The target was the pre-mRNA-splicing factor SLT11 from Debaryomycetaceae.

Target sequence: MSTDIFSICAKCLGDESRIKMIKQVNGDECRQCTRPYTIYRWGNRKQGNKTIICITCARARHCCQSCLLDITYGIPTDLRDTALEMAGLEPLTKSANPTNREVKAIMADKLETKFKEQQERSNDILSKLAEKLNKPEEKKTEVAIDVAKLAKKLPFGNSLDVQKYPDMTTFFVFGFSSDFPQAIFSRYAEQYGKVESVVFSSVSGCGFIRFEKVSSAVGFAKSIAENGLNKNKSIAGLLILENTPMRVCFGKQKPLPRTAADQRKLNTVVTKVMKQLASKSKVGVVVKTKPNVYKALSEDYEE

Starting minibinder sequence: GRDRRERRRRRFFSVMEHLFELFRAQARRLAKRGDPGGREYLEKLFRKFMRLMHKYFDREEIRKIFAKIFQ

All structures and binding changes described here were predicted by computer, and none was measured experimentally.

The first candidate carried F23W/Q26M/F49K. Binder F23 and F49 had rested against target M86, while Q26 only grazed target E85 through G88. The predicted effect was strongly negative. No reliable binding mode emerged, possibly because a charged lysine and a bulkier tryptophan disrupted the nonpolar cover over M86.

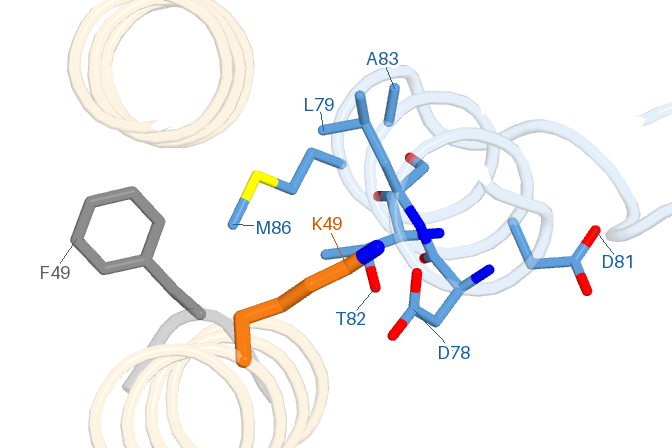
F49K is overlaid on the parent near target L79, T82, A83 and M86, with the old side chain gray, the new one orange and target residues blue. The close-ups each come from a single predicted structure, whose polar contacts are dashed; a bond that most other predictions lack is treated as absent in the text.

L45F/K48E altered the binder's second helix, where L45 had touched target E85 and M86, and K48 target T82. Computed binding fell sharply. The binder could not be placed with confidence; glutamate may have been repelled by target E85, or phenylalanine may have been too large.

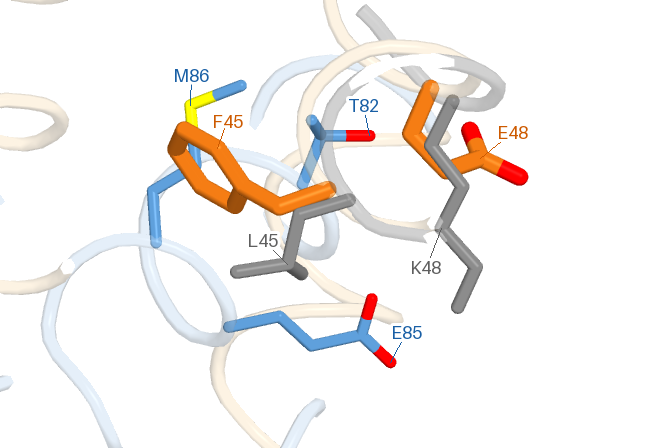
L45F/K48E is overlaid on the parent beside target T82, E85 and M86.

In H18F/R24Q/Q26N, binder H18 had lain against target K132, R24 had no lasting partner, and Q26 skirted the end of the target helix around M86. The modelled interface improved, and this candidate became the parent. F18 contacted target I125, K128, L129 and K132, while N26 hydrogen-bonded to the M86 backbone and touched A87; Q24 remained unengaged. The binder repositioned, bringing V15 onto target L129 and L22 onto A83 and M86, although Y56 lost its hydrogen bond to D78. Both the ring's nonpolar contacts and the shorter amide's hydrogen bond plausibly helped, but neither was isolated.

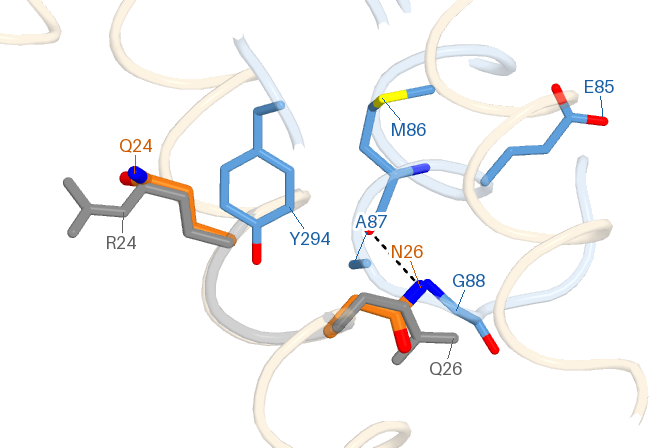
Q26N and R24Q are shown with target E85 through G88 and Y294.

R29Q/E43I replaced binder R29, which hydrogen-bonded to the target A87 backbone near the like-charged R121, and E43, which had no regular contact. Computed binding was essentially unchanged, so the parent was kept. Neither new residue engaged the target, and relief of charge repulsion may have offset the lost hydrogen bond.

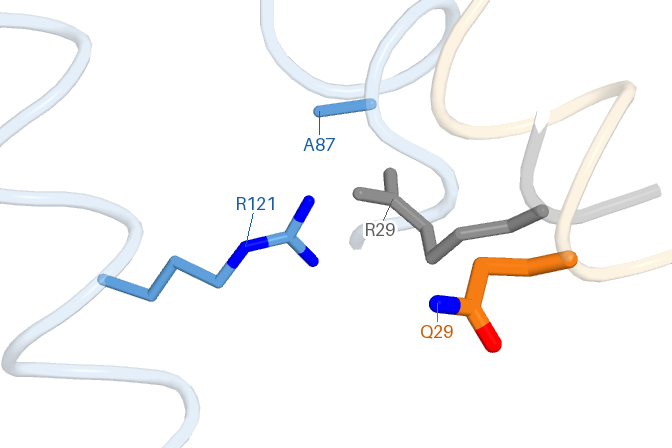
R29Q is shown near target A87 and R121.

L45E/F66L/F70R changed the leucine touching target E85 and M86, along with unengaged phenylalanines in the binder's third helix. The modelled interface deteriorated. E45 lost M86 and placed its negative charge beside E85, a likely cost, though the other substitutions could have contributed.

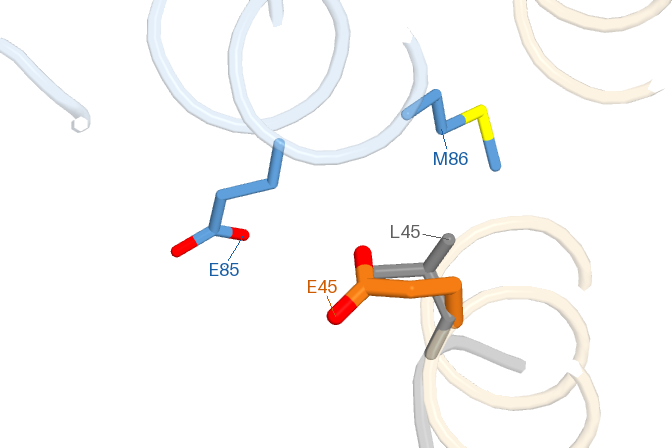
L45E is shown beside target E85 and M86.

The next candidate was L22A/F46W/R59K. Of these binder residues, only L22 had engaged the target, spanning A83, M86, A87 and I125. Computed binding went down steeply. A22 retained only A87, W46 reached M86, and the binder moved, withdrawing F12 and V15 from target L133. Alanine was probably too small to bridge the two target helices as leucine had.

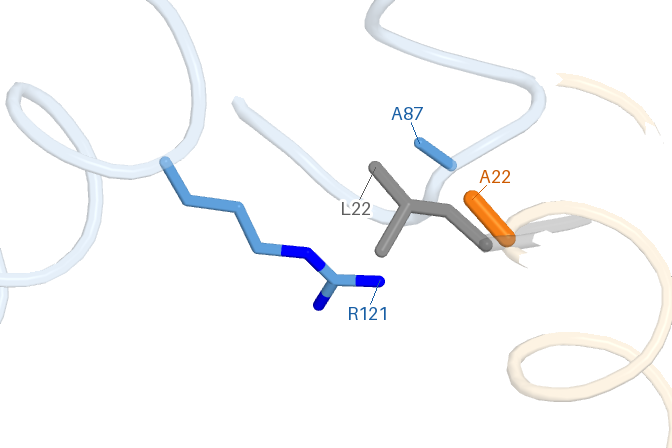
L22A is shown with target A87 and R121.

L19M/K32R/F66L combined a substitution at binder L19, which touched target A83, with two outside the interface. The predicted effect was neutral, and the parent stayed. M19 kept A83 and added T82, suggesting that a flexible nonpolar chain fitted here without offering an advantage.

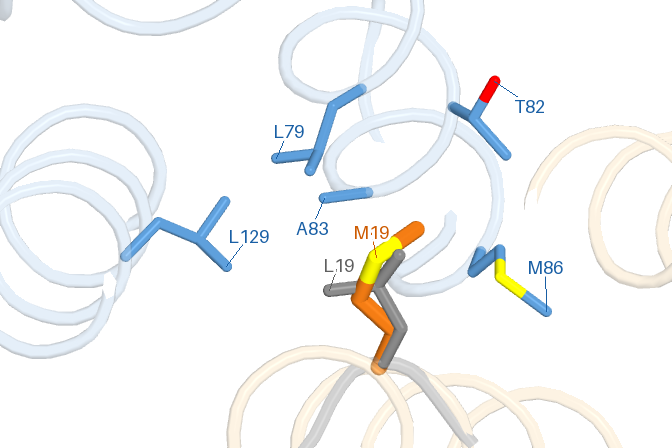
L19M is shown among target L79, T82, A83, M86 and L129.

F18A/A27V/K48M replaced the binder ring lying on target I125, K128, L129 and K132, the unengaged A27, and the lysine now salt-bridged to target E85. The modelled interface deteriorated severely. No dependable complex was predicted, consistent with losing a broad nonpolar contact and a charge pair together.

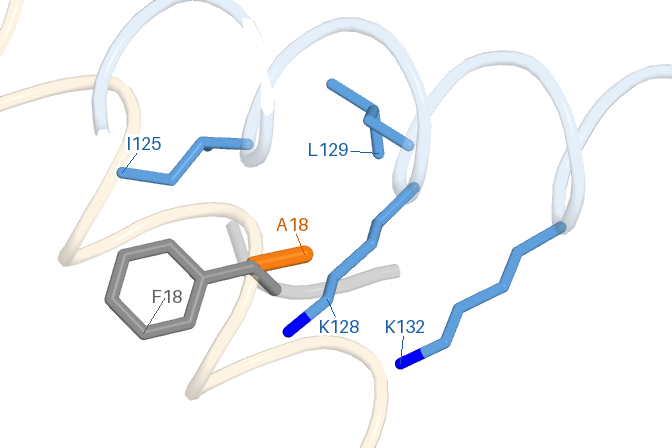
F18A is shown against target I125, K128, L129 and K132.

In F20M/N26S/L52I, binder F20 had no consistent partner, N26 contacted target A87 and the M86 backbone, and L52 touched target L79 and T82. A large drop in computed binding followed. S26 kept the hydrogen bond but lost A87, I52 added D78, and the displaced binder no longer held L22 against target I125. These modest differences did not clearly explain so large a decline.

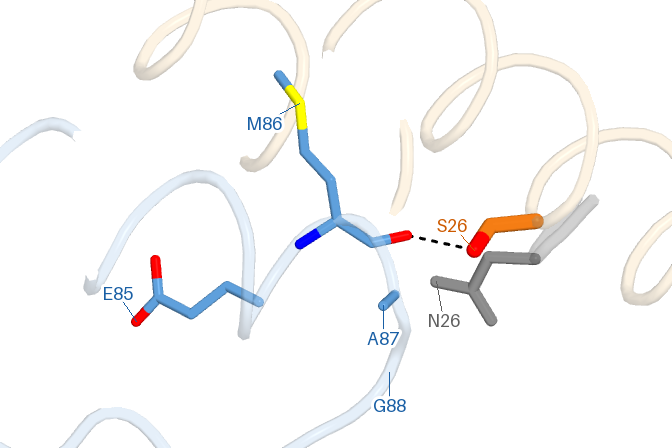
N26S is shown beside target E85 through G88.

F18Y/L52K added a hydroxyl to the binder ring beside target I125 and L129, and replaced the leucine covering target L79 and T82. The predicted effect was negative and large. In the rearranged complex, Y18 lost I125 and K52 lost L79, although binder Y56 regained its hydrogen bond to D78. The polar groups presumably suited these hydrophobic partners poorly.

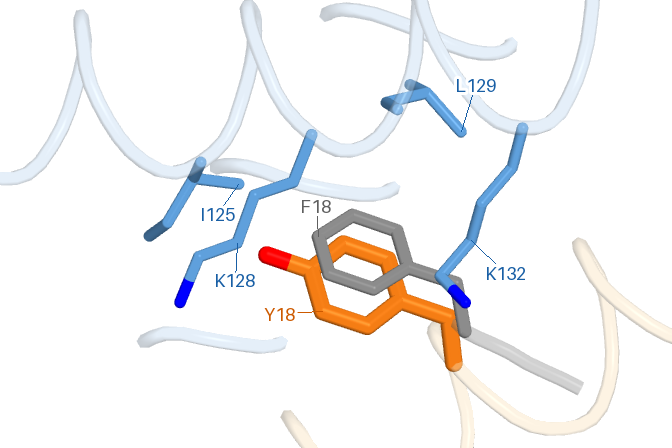
F18Y is shown with target I125, K128, L129 and K132.

R10K/R59H exchanged two binder arginines, neither of which touched the target consistently. Computed binding went far down. The new residues were also unengaged, yet the binder shifted, separating F12 from target L133, V15 from L129 and L22 from A83. Direct contacts offered no explanation for this movement.

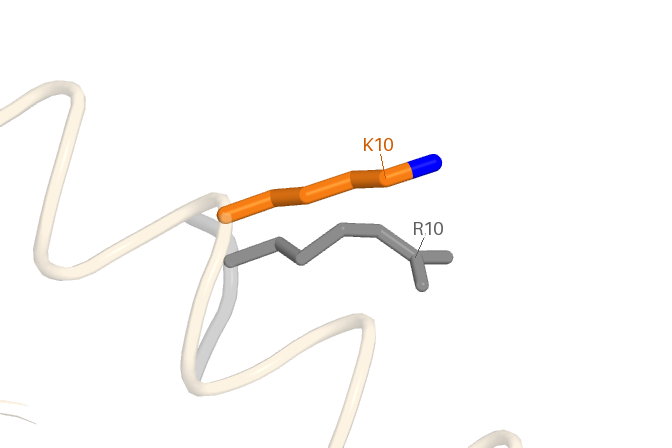
R10K is shown with no target residue close enough to draw.

For L19T/F23L/N26L, the parent's L19 had touched target A83, F23 had touched M86, and N26 had bonded to the M86 backbone. The predicted effect was negative. The binder settled differently, with T19 still on A83 and both new leucines on M86. Leucine's side chain cannot hydrogen-bond, which may account for part of the loss, as may the smaller side chains at 19 and 23.

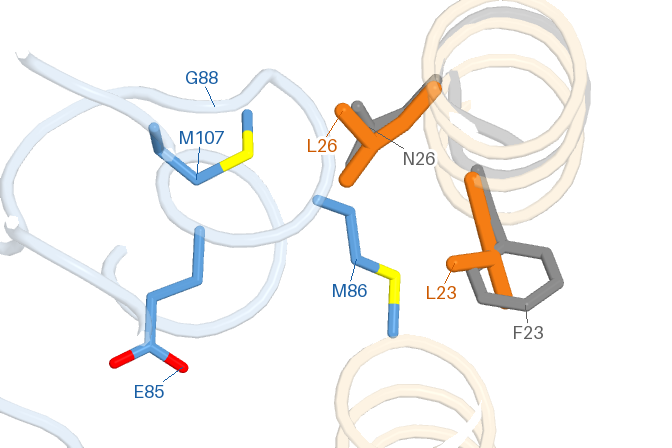
N26L and F23L are shown with target E85, M86, G88 and M107.

L22T/L45K/F49H replaced binder residues that all contacted target M86, with L22 also reaching A83, A87 and I125, and L45 reaching E85. The modelled interface deteriorated greatly. K45 formed a salt bridge with target E85 and H49 hydrogen-bonded to T82 and E85, but both left M86. T22 lost A83 and I125, and as the binder moved, K48 lost its own salt bridge. The new polar interactions apparently could not replace the hydrophobic fit.

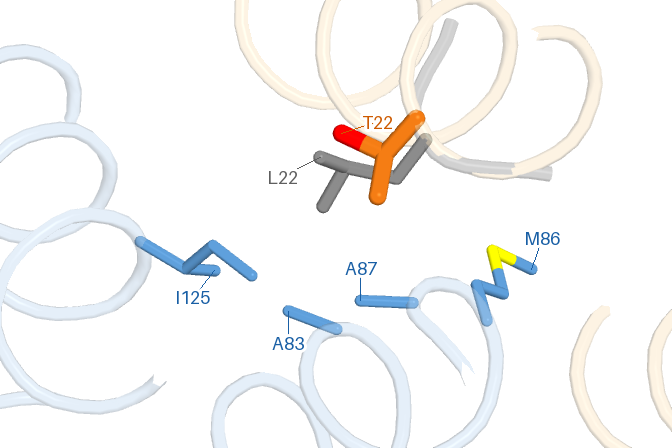
L22T is shown among target A83, M86, A87 and I125.

R11H/F18E/F66H altered binder R11, which touched target L133 and bonded to its backbone, F18 on the target's I125–K132 stretch, and the unengaged F66. Computed binding decreased substantially. None of the replacements held a target contact, and the binder was displaced. Even with target lysines nearby, glutamate seemed a poor replacement for the ring, though the loss of R11 may also have mattered.

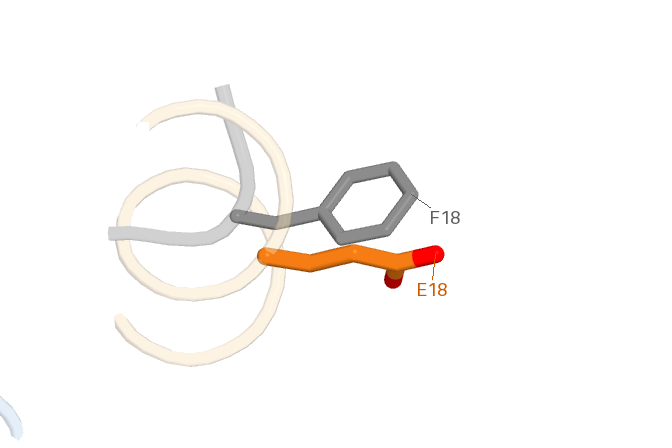
F18E is shown with no target residue within drawing range.

E43D/F70L involved binder positions without persistent target contacts. The modelled interface neither improved nor deteriorated appreciably, and the parent was retained. Both replacements stayed unengaged, which probably explains the tolerance.

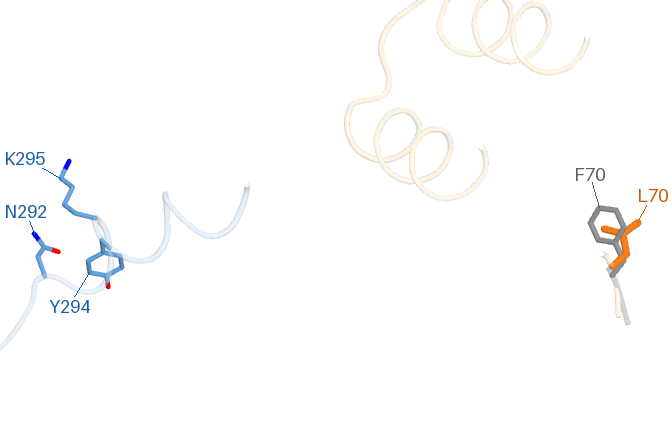
F70L is shown with target N292, Y294 and K295.

V15A/L19I changed residues a turn apart on the binder's first helix, where V15 touched target L79, L129 and L133, and L19 touched A83. Computed binding went up, and the substitutions were carried forward. A15 kept only L133, whereas I19 contacted L79, A83, M86 and L129. Binder F12 also gained target L79, and Y56 recovered its hydrogen bond to D78. The smaller alanine may have made room for the branched isoleucine, although neither was tested alone.

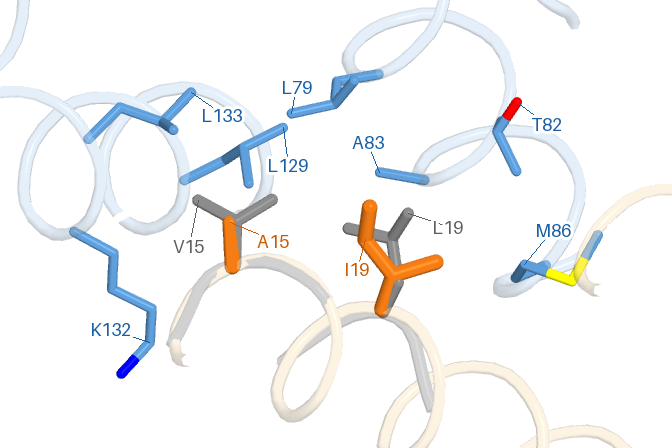
L19I and V15A are shown with target L79, T82, A83, M86, L129, K132 and L133.

This candidate, V15A/H18F/L19I/R24Q/Q26N relative to the start, was the best overall, with a confidently modelled interface and far better computed binding than the starting design.

Final sequence: GRDRRERRRRRFFSAMEFIFELFQANARRLAKRGDPGGREYLEKLFRKFMRLMHKYFDREEIRKIFAKIFQ

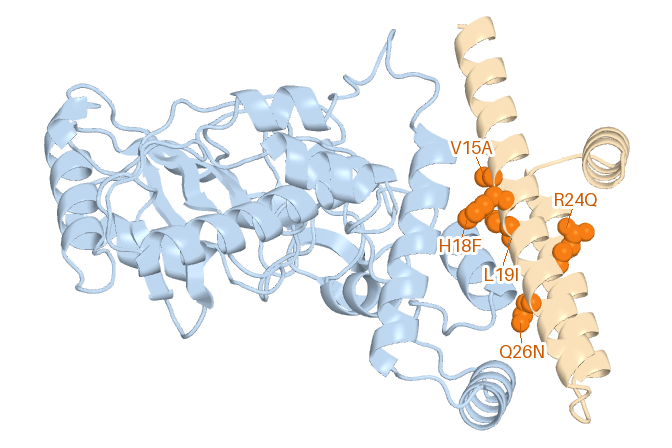
The final complex is shown with the target pale blue, the binder pale orange and the substituted side chains as orange spheres.

Overall, the predictions favored nonpolar coverage of two target helices, one bearing L79, A83 and M86, the other I125, L129 and L133. On the binder, this meant phenylalanine at 18, leucine at 22, and a small residue at 15 paired with isoleucine at 19. F23, L45 and F49 surrounded target M86, while F12, M16 and L52 covered L79. The favored polar contacts lay at the edges: binder N26 with the target M86 backbone, K48 with E85, K55 and Y56 with D78, and R11 with E137 and the L133 backbone.

The predictions disfavored candidates that shrank binder 18 or 22, put polar or charged groups at 18, 22, 45, 49 or 52, or placed an acid near target E85. Because substitutions always came in groups, these preferences remain inferences. Positions outside the interface often tolerated change, but R10K/R59H showed that even they could carry a large predicted cost.